# Side-chain swaps in an antibody Fv against gamma-glutamylcyclotransferase

The target is a gamma-glutamylcyclotransferase from Eubacteriales.

Target sequence: MKKSYKLYAAYGSNMSLKQMARRCPGAKIFGVGVIENYKLTFRGSRRGLANIEKNEGASIPVVLWKITAICEKALDFYEGFPKLYVKKQIPVRFEEEEIEAMTYVMSDRYCNFPVKPSPYYIEMLQQGYESHGIIKDGIFDAVQDIYRELAMKKIYQR

Starting Fv, numbered sequentially along each chain: VH: EVHLVESGGALVKPGGSLKLSCAASGFTSSPYMSSWVRQTPDKRLEWVATIMLVGNKKYYPDSVKGQFTISRDNAKNTLYLQMSSLKSEDTAMYYCSIMESPENDYWGQGTSVTVSS VL: DVLMTQTPLSLPVSLGDQASISCKSSQSVDEDDDDSTIEWYLQKPGQSPKLLVYKDEFLASGVPDRFSGSGSGTDFTLKISRVEAEDLGTYYCFQRGFGPSAFGGGTKLEIK

Folding the sequences together gives this model.
Amino acid sequence: MKKSYKLYAAYGSNMSLKQMARRCPGAKIFGVGVIENYKLTFRGSRRGLANIEKNEGASIPVVLWKITAICEKALDFYEGFPKLYVKKQIPVRFEEEEIEAMTYVMSDRYCNFPVKPSPYYIEMLQQGYESHGIIKDGIFDAVQDIYRELAMKKIYQR
Amino acid sequence: EVHLVESGGALVKPGGSLKLSCAASGFTSSPYMSSWVRQTPDKRLEWVATIMLVGNKKYYPDSVKGQFTISRDNAKNTLYLQMSSLKSEDTAMYYCSIMESPENDYWGQGTSVTVSS
Amino acid sequence: DVLMTQTPLSLPVSLGDQASISCKSSQSVDEDDDDSTIEWYLQKPGQSPKLLVYKDEFLASGVPDRFSGSGSGTDFTLKISRVEAEDLGTYYCFQRGFGPSAFGGGTKLEIK
Repeated sequence: MKKSYKLYAAYGSNMSLKQMARRCPGAKIFGVGVIENYKLTFRGSRRGLANIEKNEGASIPVVLWKITAICEKALDFYEGFPKLYVKKQIPVRFEEEEIEAMTYVMSDRYCNFPVKPSPYYIEMLQQGYESHGIIKDGIFDAVQDIYRELAMKKIYQR
Repeated sequence: EVHLVESGGALVKPGGSLKLSCAASGFTSSPYMSSWVRQTPDKRLEWVATIMLVGNKKYYPDSVKGQFTISRDNAKNTLYLQMSSLKSEDTAMYYCSIMESPENDYWGQGTSVTVSS
Repeated sequence: DVLMTQTPLSLPVSLGDQASISCKSSQSVDEDDDDSTIEWYLQKPGQSPKLLVYKDEFLASGVPDRFSGSGSGTDFTLKISRVEAEDLGTYYCFQRGFGPSAFGGGTKLEIK
């Protein structure tokens, strides 16, 4: 038996079954896992998009996908690789084991700019969590964090 | 080094047919998206066909739908454009264009098609 | 089909000037279940086109940061902060979708 799949950990809009079916028609769910010691953030340029950043003690749920090389090429286009997002191998806790998966993380050029996500983008994240039975508290916490972050920046830049 | 070479351009009479080829070399894997783009004598660019790597999705503008067919031979790394019922307005330089990644495009030098009585 | 309207058609500049090129699409990228994006291309005299900007704003490989793309919805802009001789040529915007795709009519950047 040949294994031609790569594991991809999605923490953003690619958690959505609907979005992944459109973007990567050959992708299959492997399961739901957790990236430990990272938190969900919103960064970017003109729109805030999901990123993950180291944060000891925090964790973020992910959907693990089995993807083909063709699917990875399609994801590269959606993610704006390599200027917007770059690839990273990251350990994912799955059923009490650690497995390695590829994920997209925001590039150094954009990862330091706090930017609000749109209501549409937040709704897409919520739908992704809901379709996998994941509690949505982490999304709301990250939204509160970005508003807090932007308020502090405004105070110090006056 | 990535290299694209178009061939098959010719002078043809209206109503004629022509098949263009684009030979690709130097790619490490099959490109996700391959296109034909023509440049008319007035220097306007017109997208005329795209084929996706999954092999079954082909897209055309209304202006050439039913007239042109894009196809691909992955074993030969060659992209094709079958043109039929050619008209004077199909006179152009025809480029193949390959998107290997979102930030890296490759274009050939073009092959010239002239449709004239 | 998508229609892309590009202005101006000709843009005379002195070296070191700023340049700004506008492109308007008949179909918004923001209503976008199809993941449509705007790309910008430069064609230098005697050469094939070459990608400058992908996914609305991100610079292609090797493109200097004096170039910037911006915009949303139907309205997009390419700016060059300080024009150099190597920037001369014709610029095209392109809306890339899974279905309809289209080029703008071009803007010739030339020395006045």

Nothing here was tested at the bench, and all structures and effects on binding are model predictions.

## Round 1: heavy-chain L53M

Heavy-chain Leu53, in CDR-H2, rests against target Ile70. Swap in L53M and the binder is predicted to bind much like the starting design, which remains the baseline. Methionine makes the same contact, suggesting that either nonpolar side chain serves.

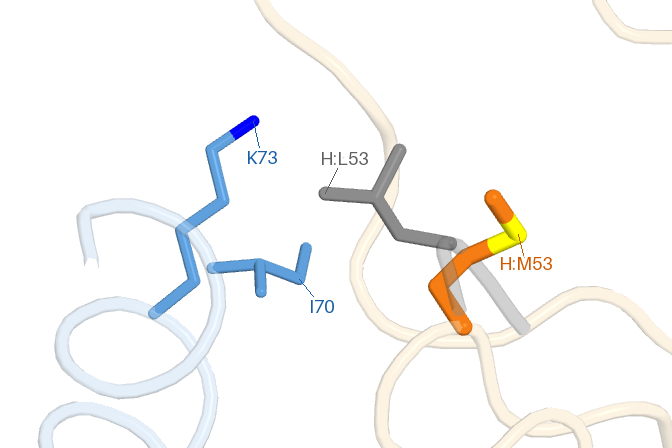
Heavy-chain L53M beside target Ile70 and Lys73, with the old side chain gray, the new one orange and target residues blue. In every panel, a dashed line is a polar contact in that particular model; the discussion ignores those that don't recur across predictions.

## Round 2: light-chain D34P

Light-chain Asp34, in CDR-L1, only grazes target Arg22. Once D34P is introduced, the binder becomes tighter in the model, and this is the new baseline.

Proline packs against target Gln19 and Met124, while light-chain Asp33 gains a salt bridge to target Arg22. The ring probably helps by replacing an underused charge with nonpolar contact, and it may also stiffen the loop.

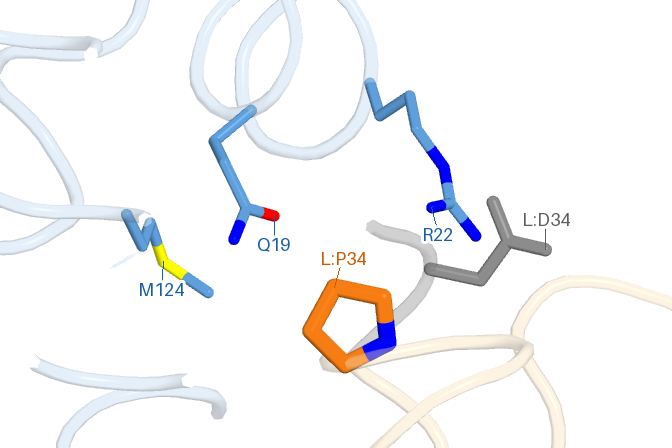
Light-chain D34P near target Gln19, Arg22 and Met124, with the old binder laid onto the new pose.

## Round 3: heavy-chain Y32L, K57R and N104E

Heavy-chain Tyr32, in CDR-H1, packs on target Ala74 and Phe77 and hydrogen-bonds to Tyr78. Heavy-chain Lys57 (CDR-H2) and Asn104 (CDR-H3) make no lasting contact. With these swaps, the predicted hold on the target tightens, and all three are carried forward.

Leu32 gives up the hydrogen bond but keeps the packing and extends it to target Lys73. Arg57 bonds to the backbone of target Ala21 and Arg22, while Glu104 stays out of contact. Better packing or the new bonds could explain the gain, but no swap is isolated.

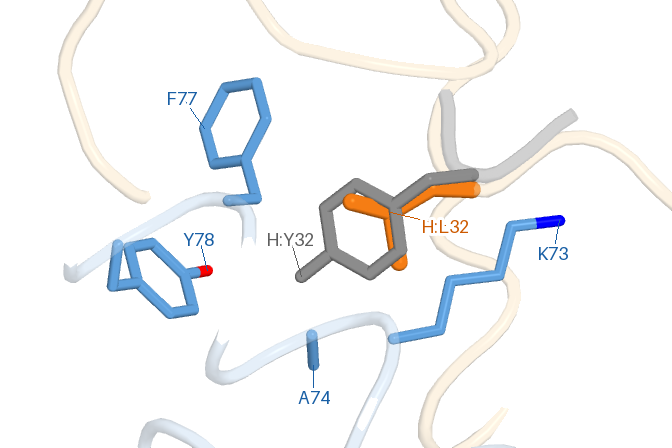
Heavy-chain Y32L with target Lys73, Ala74, Phe77 and Tyr78.

## Round 4: light-chain D33S, D35E and F58I

Light-chain Asp33 forms a salt bridge with target Arg22, and its neighbor Asp35 with both Arg22 and Arg23. Light-chain Phe58, in CDR-L2, lies against target Lys83, Leu84 and Tyr110. These swaps yield a far looser predicted binder and are dropped.

Ser33 leaves the target, Glu35 pairs only with Arg22, and Ile58 reaches only Lys83. Lost charge pairing and lost aromatic packing are both plausible causes.

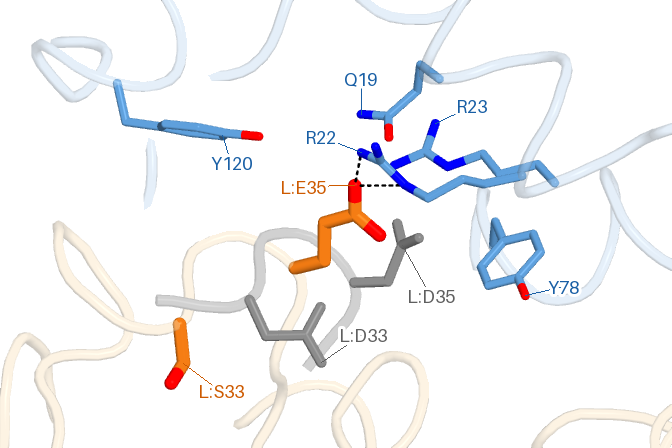
Light-chain D35E and D33S near target Gln19, Arg22, Arg23, Tyr78 and Tyr120.

## Round 5: light-chain D30P and E57R

Light-chain Asp30 packs and pairs with target Arg47, and light-chain Glu57 hydrogen-bonds to target Ser45. Swap in D30P and E57R and the binder ends up much weaker in the model, so neither is kept.

Pro30 scarcely reaches Arg47, and Arg57 places a positive charge beside target Arg46. This basic loop probably prefers acidic partners.

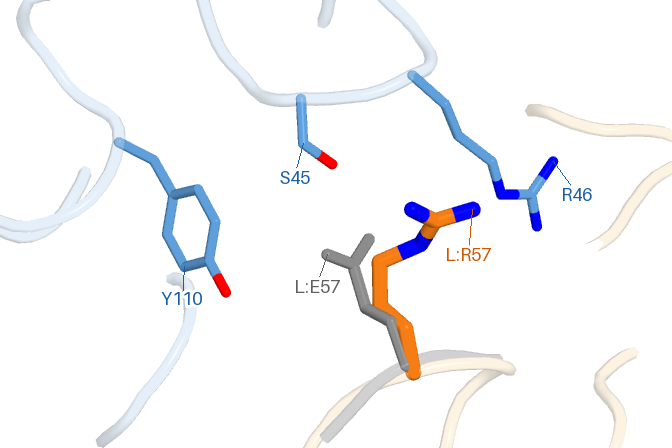
Light-chain E57R with target Ser45, Arg46 and Tyr110.

## Round 6: heavy-chain S29L and light-chain D35N

Heavy-chain Ser29 hydrogen-bonds to target Lys73, and light-chain Asp35 pairs with target Arg22 and Arg23. Once S29L and D35N are introduced, predicted binding becomes far weaker, and the baseline stands.

Leu29 makes no steady contact, and Asn35 only brushes its surroundings. Asparagine keeps the shape of aspartate without the charge, so the missing salt bridges are a likely cause, though not an isolated one.

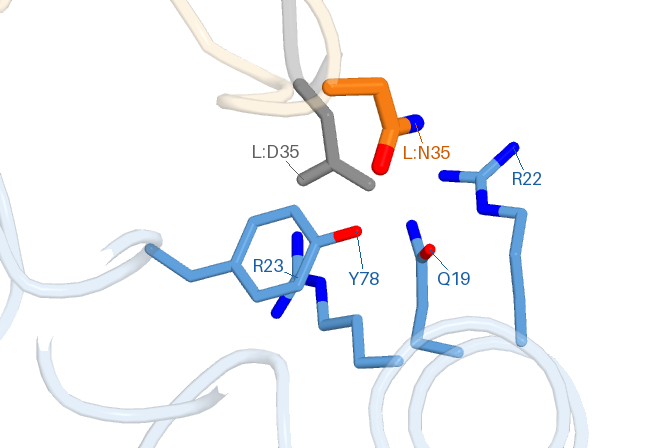
Light-chain D35N among target Gln19, Arg22, Arg23 and Tyr78.

## Round 7: heavy-chain S29W and S30D, light-chain E31M

Heavy-chain Ser29 and Ser30 both hydrogen-bond to target Lys73, the latter through a backbone bond, and light-chain Glu31 grazes target Tyr120. With these swaps, the modelled hold is essentially unchanged, and the baseline stays.

Trp29 loses its bond, Asp30 keeps the backbone one, and Met31 remains marginal. The Ser29 bond thus looks dispensable, which points toward D35N as the cause in round 6.

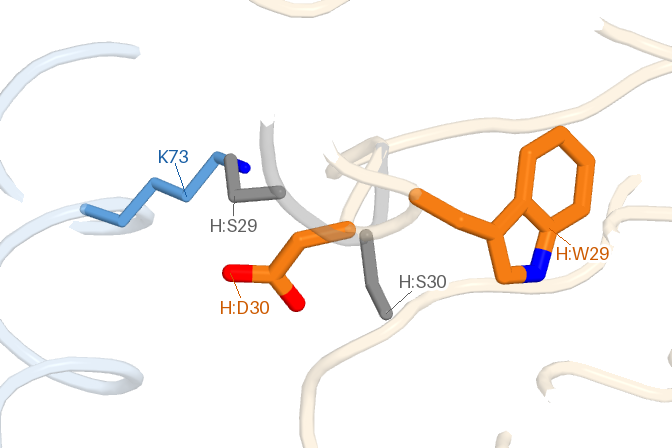
Heavy-chain S30D and S29W near target Lys73.

## Round 8: heavy-chain G55R and light-chain D35E

Heavy-chain Gly55, in CDR-H2, hardly meets target Pro25, while light-chain Asp35 pairs with target Arg22 and Arg23. Applied together, G55R and D35E yield a looser predicted binder and are discarded.

Arg55 packs on Pro25 and bonds to its backbone, and Glu35 keeps both salt bridges, so the new contacts do not explain the decline. Replacing glycine or lengthening the acid may strain a loop.

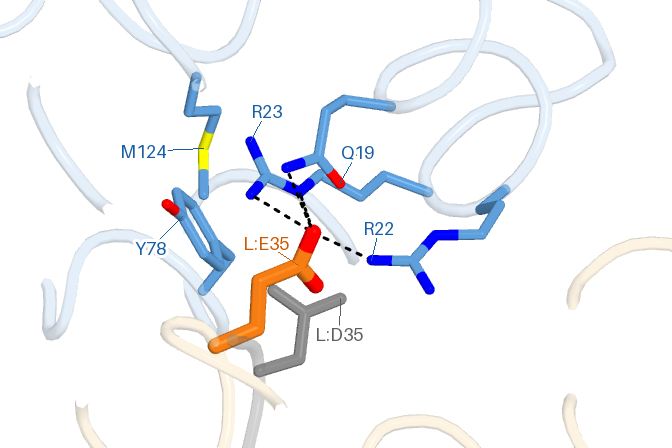
Light-chain D35E with target Gln19, Arg22, Arg23, Tyr78 and Met124.

## Round 9: light-chain D33N, D56N and F98I

In the light chain, Asp33 pairs with target Arg22, Asp56 pairs with target Arg46 and Arg47, and Phe98 (CDR-L3) packs on target Arg22 and Tyr78. Swap in all three and the binder is expected to be weaker, leaving the baseline in place.

Neither asparagine preserves the salt bridges, and Ile98 retains only Arg22. Neutralizing acids that face arginines is probably costly, although the lost ring may contribute.

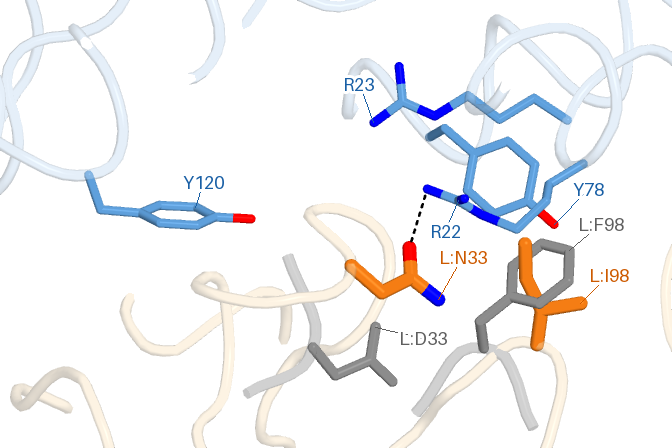
Light-chain F98I and D33N near target Arg22, Arg23, Tyr78 and Tyr120.

## Round 10: heavy-chain E100D and light-chain D30E

Heavy-chain Glu100, in CDR-H3, just brushes target Lys73, and light-chain Asp30 packs and pairs with target Arg47. Once E100D and D30E are introduced, the binder becomes tighter by prediction and takes over as the baseline.

Asp100 forms a salt bridge with Lys73. Glu30 keeps Arg47 and adds packing on target Tyr120 and a hydrogen bond to Ser118, though light-chain Asp35 loses its pairing with target Arg22. Both swaps conserve charge, so the gain probably reflects better reach and placement.

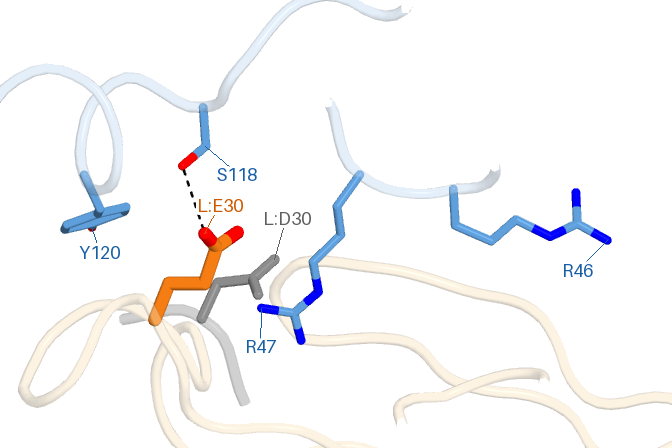
Light-chain D30E with target Arg46, Arg47, Ser118 and Tyr120.

## Round 11: heavy-chain G55L and S101R, light-chain Y54R

Heavy-chain Gly55 and Ser101 lightly touch target Pro25 and Phe77 respectively, and Tyr54 of the light-chain framework grazes target Lys83. With these swaps, the computed hold loosens, and none is retained.

Leu55 packs on Pro25, but heavy-chain Val54 loses target Cys24 and Ile70, and neither arginine finds a firm partner. Bulk at position 55 may displace its neighbor, and added positive charge may suit this basic surface poorly.

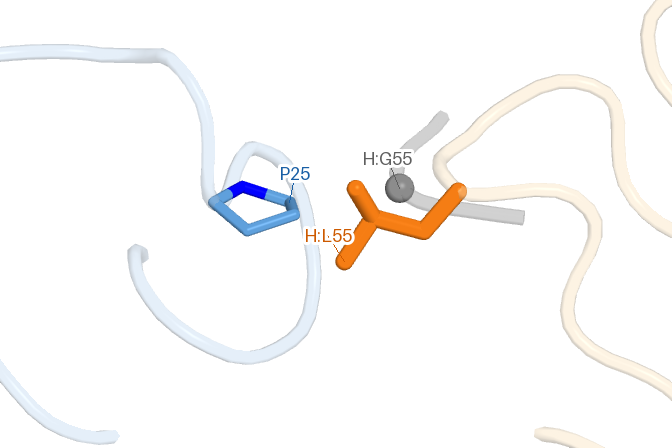
Heavy-chain G55L beside target Pro25.

## Round 12: heavy-chain D100W, light-chain D35Y and Y54E

Heavy-chain Asp100 pairs with target Lys73. Light-chain Asp35 now pairs with target Arg23 and hydrogen-bonds to Ser13 and Gln19, while light-chain Tyr54 grazes target Lys83. These swaps yield a far looser predicted binder and are set aside.

The model cannot place this variant reliably, so its contacts are unknown. Large aromatics plausibly fit badly where small acids met polar partners.

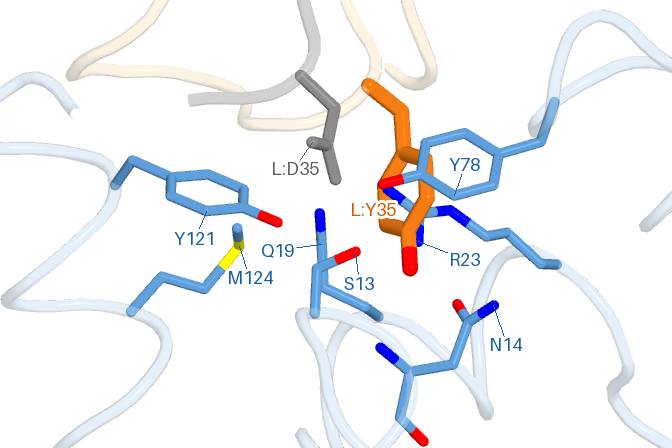
Light-chain D35Y near target Ser13, Gln19, Arg23 and Tyr78, with the variant laid onto the earlier design's pose.

## Round 13: heavy-chain P102F, light-chain S28Y and Y54F

Heavy-chain Pro102 packs on target Phe77, light-chain Ser28 packs on target Tyr120, and light-chain Tyr54 grazes target Lys83. Swap in the three aromatics and predicted binding ends up much weaker, so the baseline stands.

Phe102 meets target Phe81 instead of Phe77, while Tyr28 and Phe54 pack on Tyr120 and Lys83. Light-chain Asp33 and Asp35 lose hydrogen bonds to target Gln19 and Ser13 respectively, suggesting that the added bulk shifts the binder.

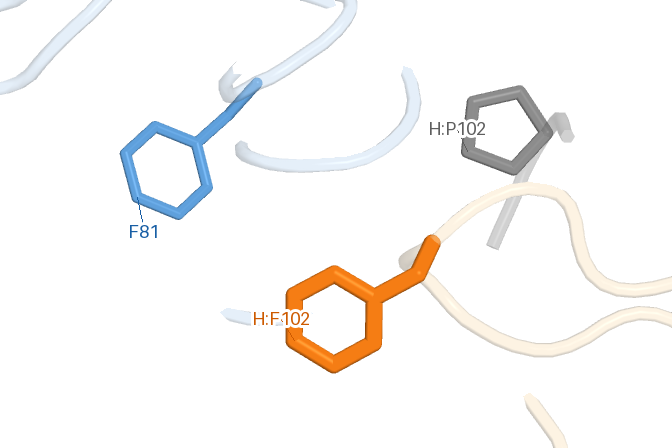
Heavy-chain P102F with target Phe81, the old binder laid onto the new pose.

## Round 14: light-chain D56G and F58H

Light-chain Asp56 pairs with target Arg47, and light-chain Phe58 covers target Leu84 and Tyr110. Once D56G and F58H are introduced, the binder becomes far weaker in the model, and both are dropped.

No trustworthy pose emerges. Removing a charge and a nonpolar ring together probably undermines the grip of CDR-L2, consistent with rounds 4 and 9.

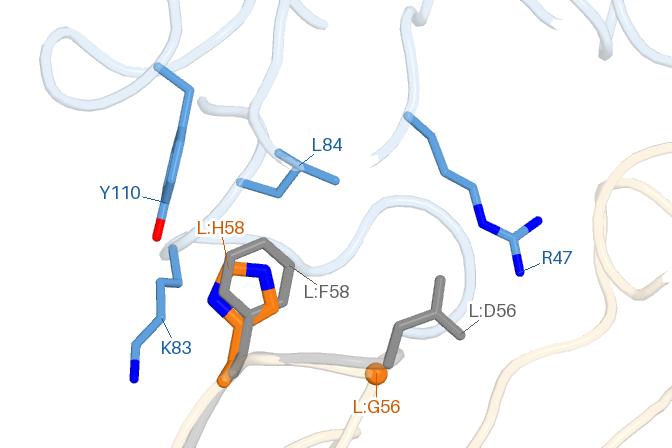
Light-chain F58H and D56G near target Arg47, Lys83, Leu84 and Tyr110, with the variant laid onto the earlier design's pose.

## Round 15: heavy-chain R57S and D100E

Heavy-chain Arg57 bonds to the backbone of target Ala21 and packs on Pro25, while heavy-chain Asp100 pairs with target Lys73. With R57S and D100E, the predicted hold is about the same, and the baseline is kept.

Ser57 and Glu100 only skim the target, so the lost contacts appear nonessential. This hints, without proof, that heavy-chain Y32L and light-chain D30E mattered more in rounds 3 and 10.

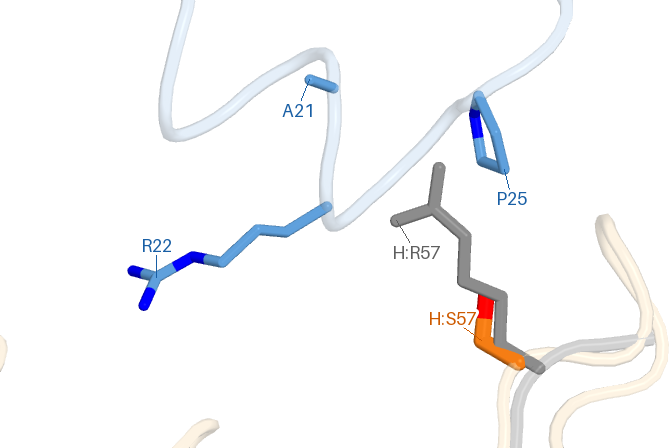
Heavy-chain R57S with target Ala21, Arg22 and Pro25.

## Round 16: heavy-chain L32F

Heavy-chain Leu32 packs on target Ala74 and Phe77. Applied to this binder, L32F yields looser predicted binding and is not kept.

The ring also reaches target Tyr78, but heavy-chain Val54 loses target Ile70, and light-chain Ser28 and Asp33 lose target Tyr120 and Gln19. Leucine probably fits without disturbing the rest of the interface, in keeping with its earlier replacement of tyrosine.

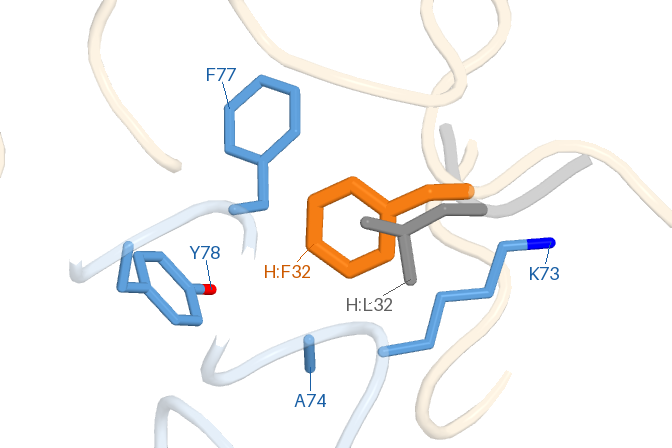
Heavy-chain L32F with target Lys73, Ala74, Phe77 and Tyr78.

## The resulting design

The best design is that of round 10, carrying heavy-chain Y32L, K57R, E100D and N104E with light-chain D30E and D34P. It is predicted to bind far better than the starting Fv, with a confidently modelled interface.

Final sequence: VH: EVHLVESGGALVKPGGSLKLSCAASGFTSSPLMSSWVRQTPDKRLEWVATIMLVGNRKYYPDSVKGQFTISRDNAKNTLYLQMSSLKSEDTAMYYCSIMDSPEEDYWGQGTSVTVSS VL: DVLMTQTPLSLPVSLGDQASISCKSSQSVEEDDPDSTIEWYLQKPGQSPKLLVYKDEFLASGVPDRFSGSGSGTDFTLKISRVEAEDLGTYYCFQRGFGPSAFGGGTKLEIK

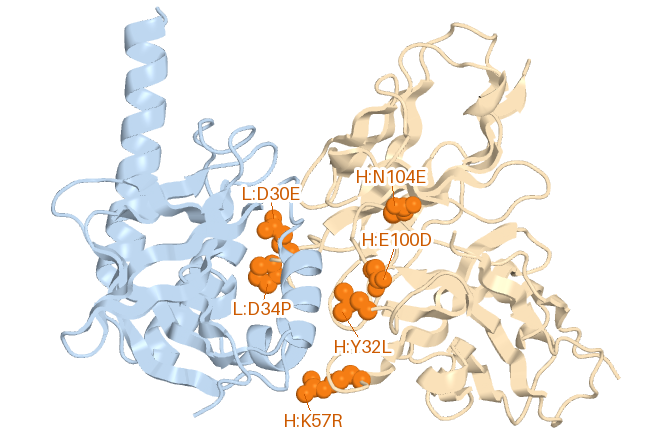
The final complex, with the target pale blue, the binder pale orange and side chains that differ from the start as orange spheres.

## What the target wants from a binder

The predictions favor light-chain acids facing the target's arginines: Asp33 for Arg22, Asp35 for Arg23, and Glu30 and Asp56 for Arg47, with Glu57 beside Ser45 and Arg46. They also favor nonpolar side chains of matched size. Light-chain Pro34 suits target Tyr120 and Met124, and light-chain Phe58 suits target Leu84 and Tyr110. Heavy-chain Leu32 and Pro102 cover target Phe77, and leucine or methionine at heavy-chain 53 serves target Ile70. Heavy-chain positions 29 and 57 appear tolerant.

The predictions disfavor neutralizing or reversing those acids, replacing light-chain Asp35 even with glutamate, and adding bulk at heavy-chain 32, 55 or 102. Most of these lessons come from combined swaps, and only light-chain Pro34 and heavy-chain positions 32 and 53 are examined alone.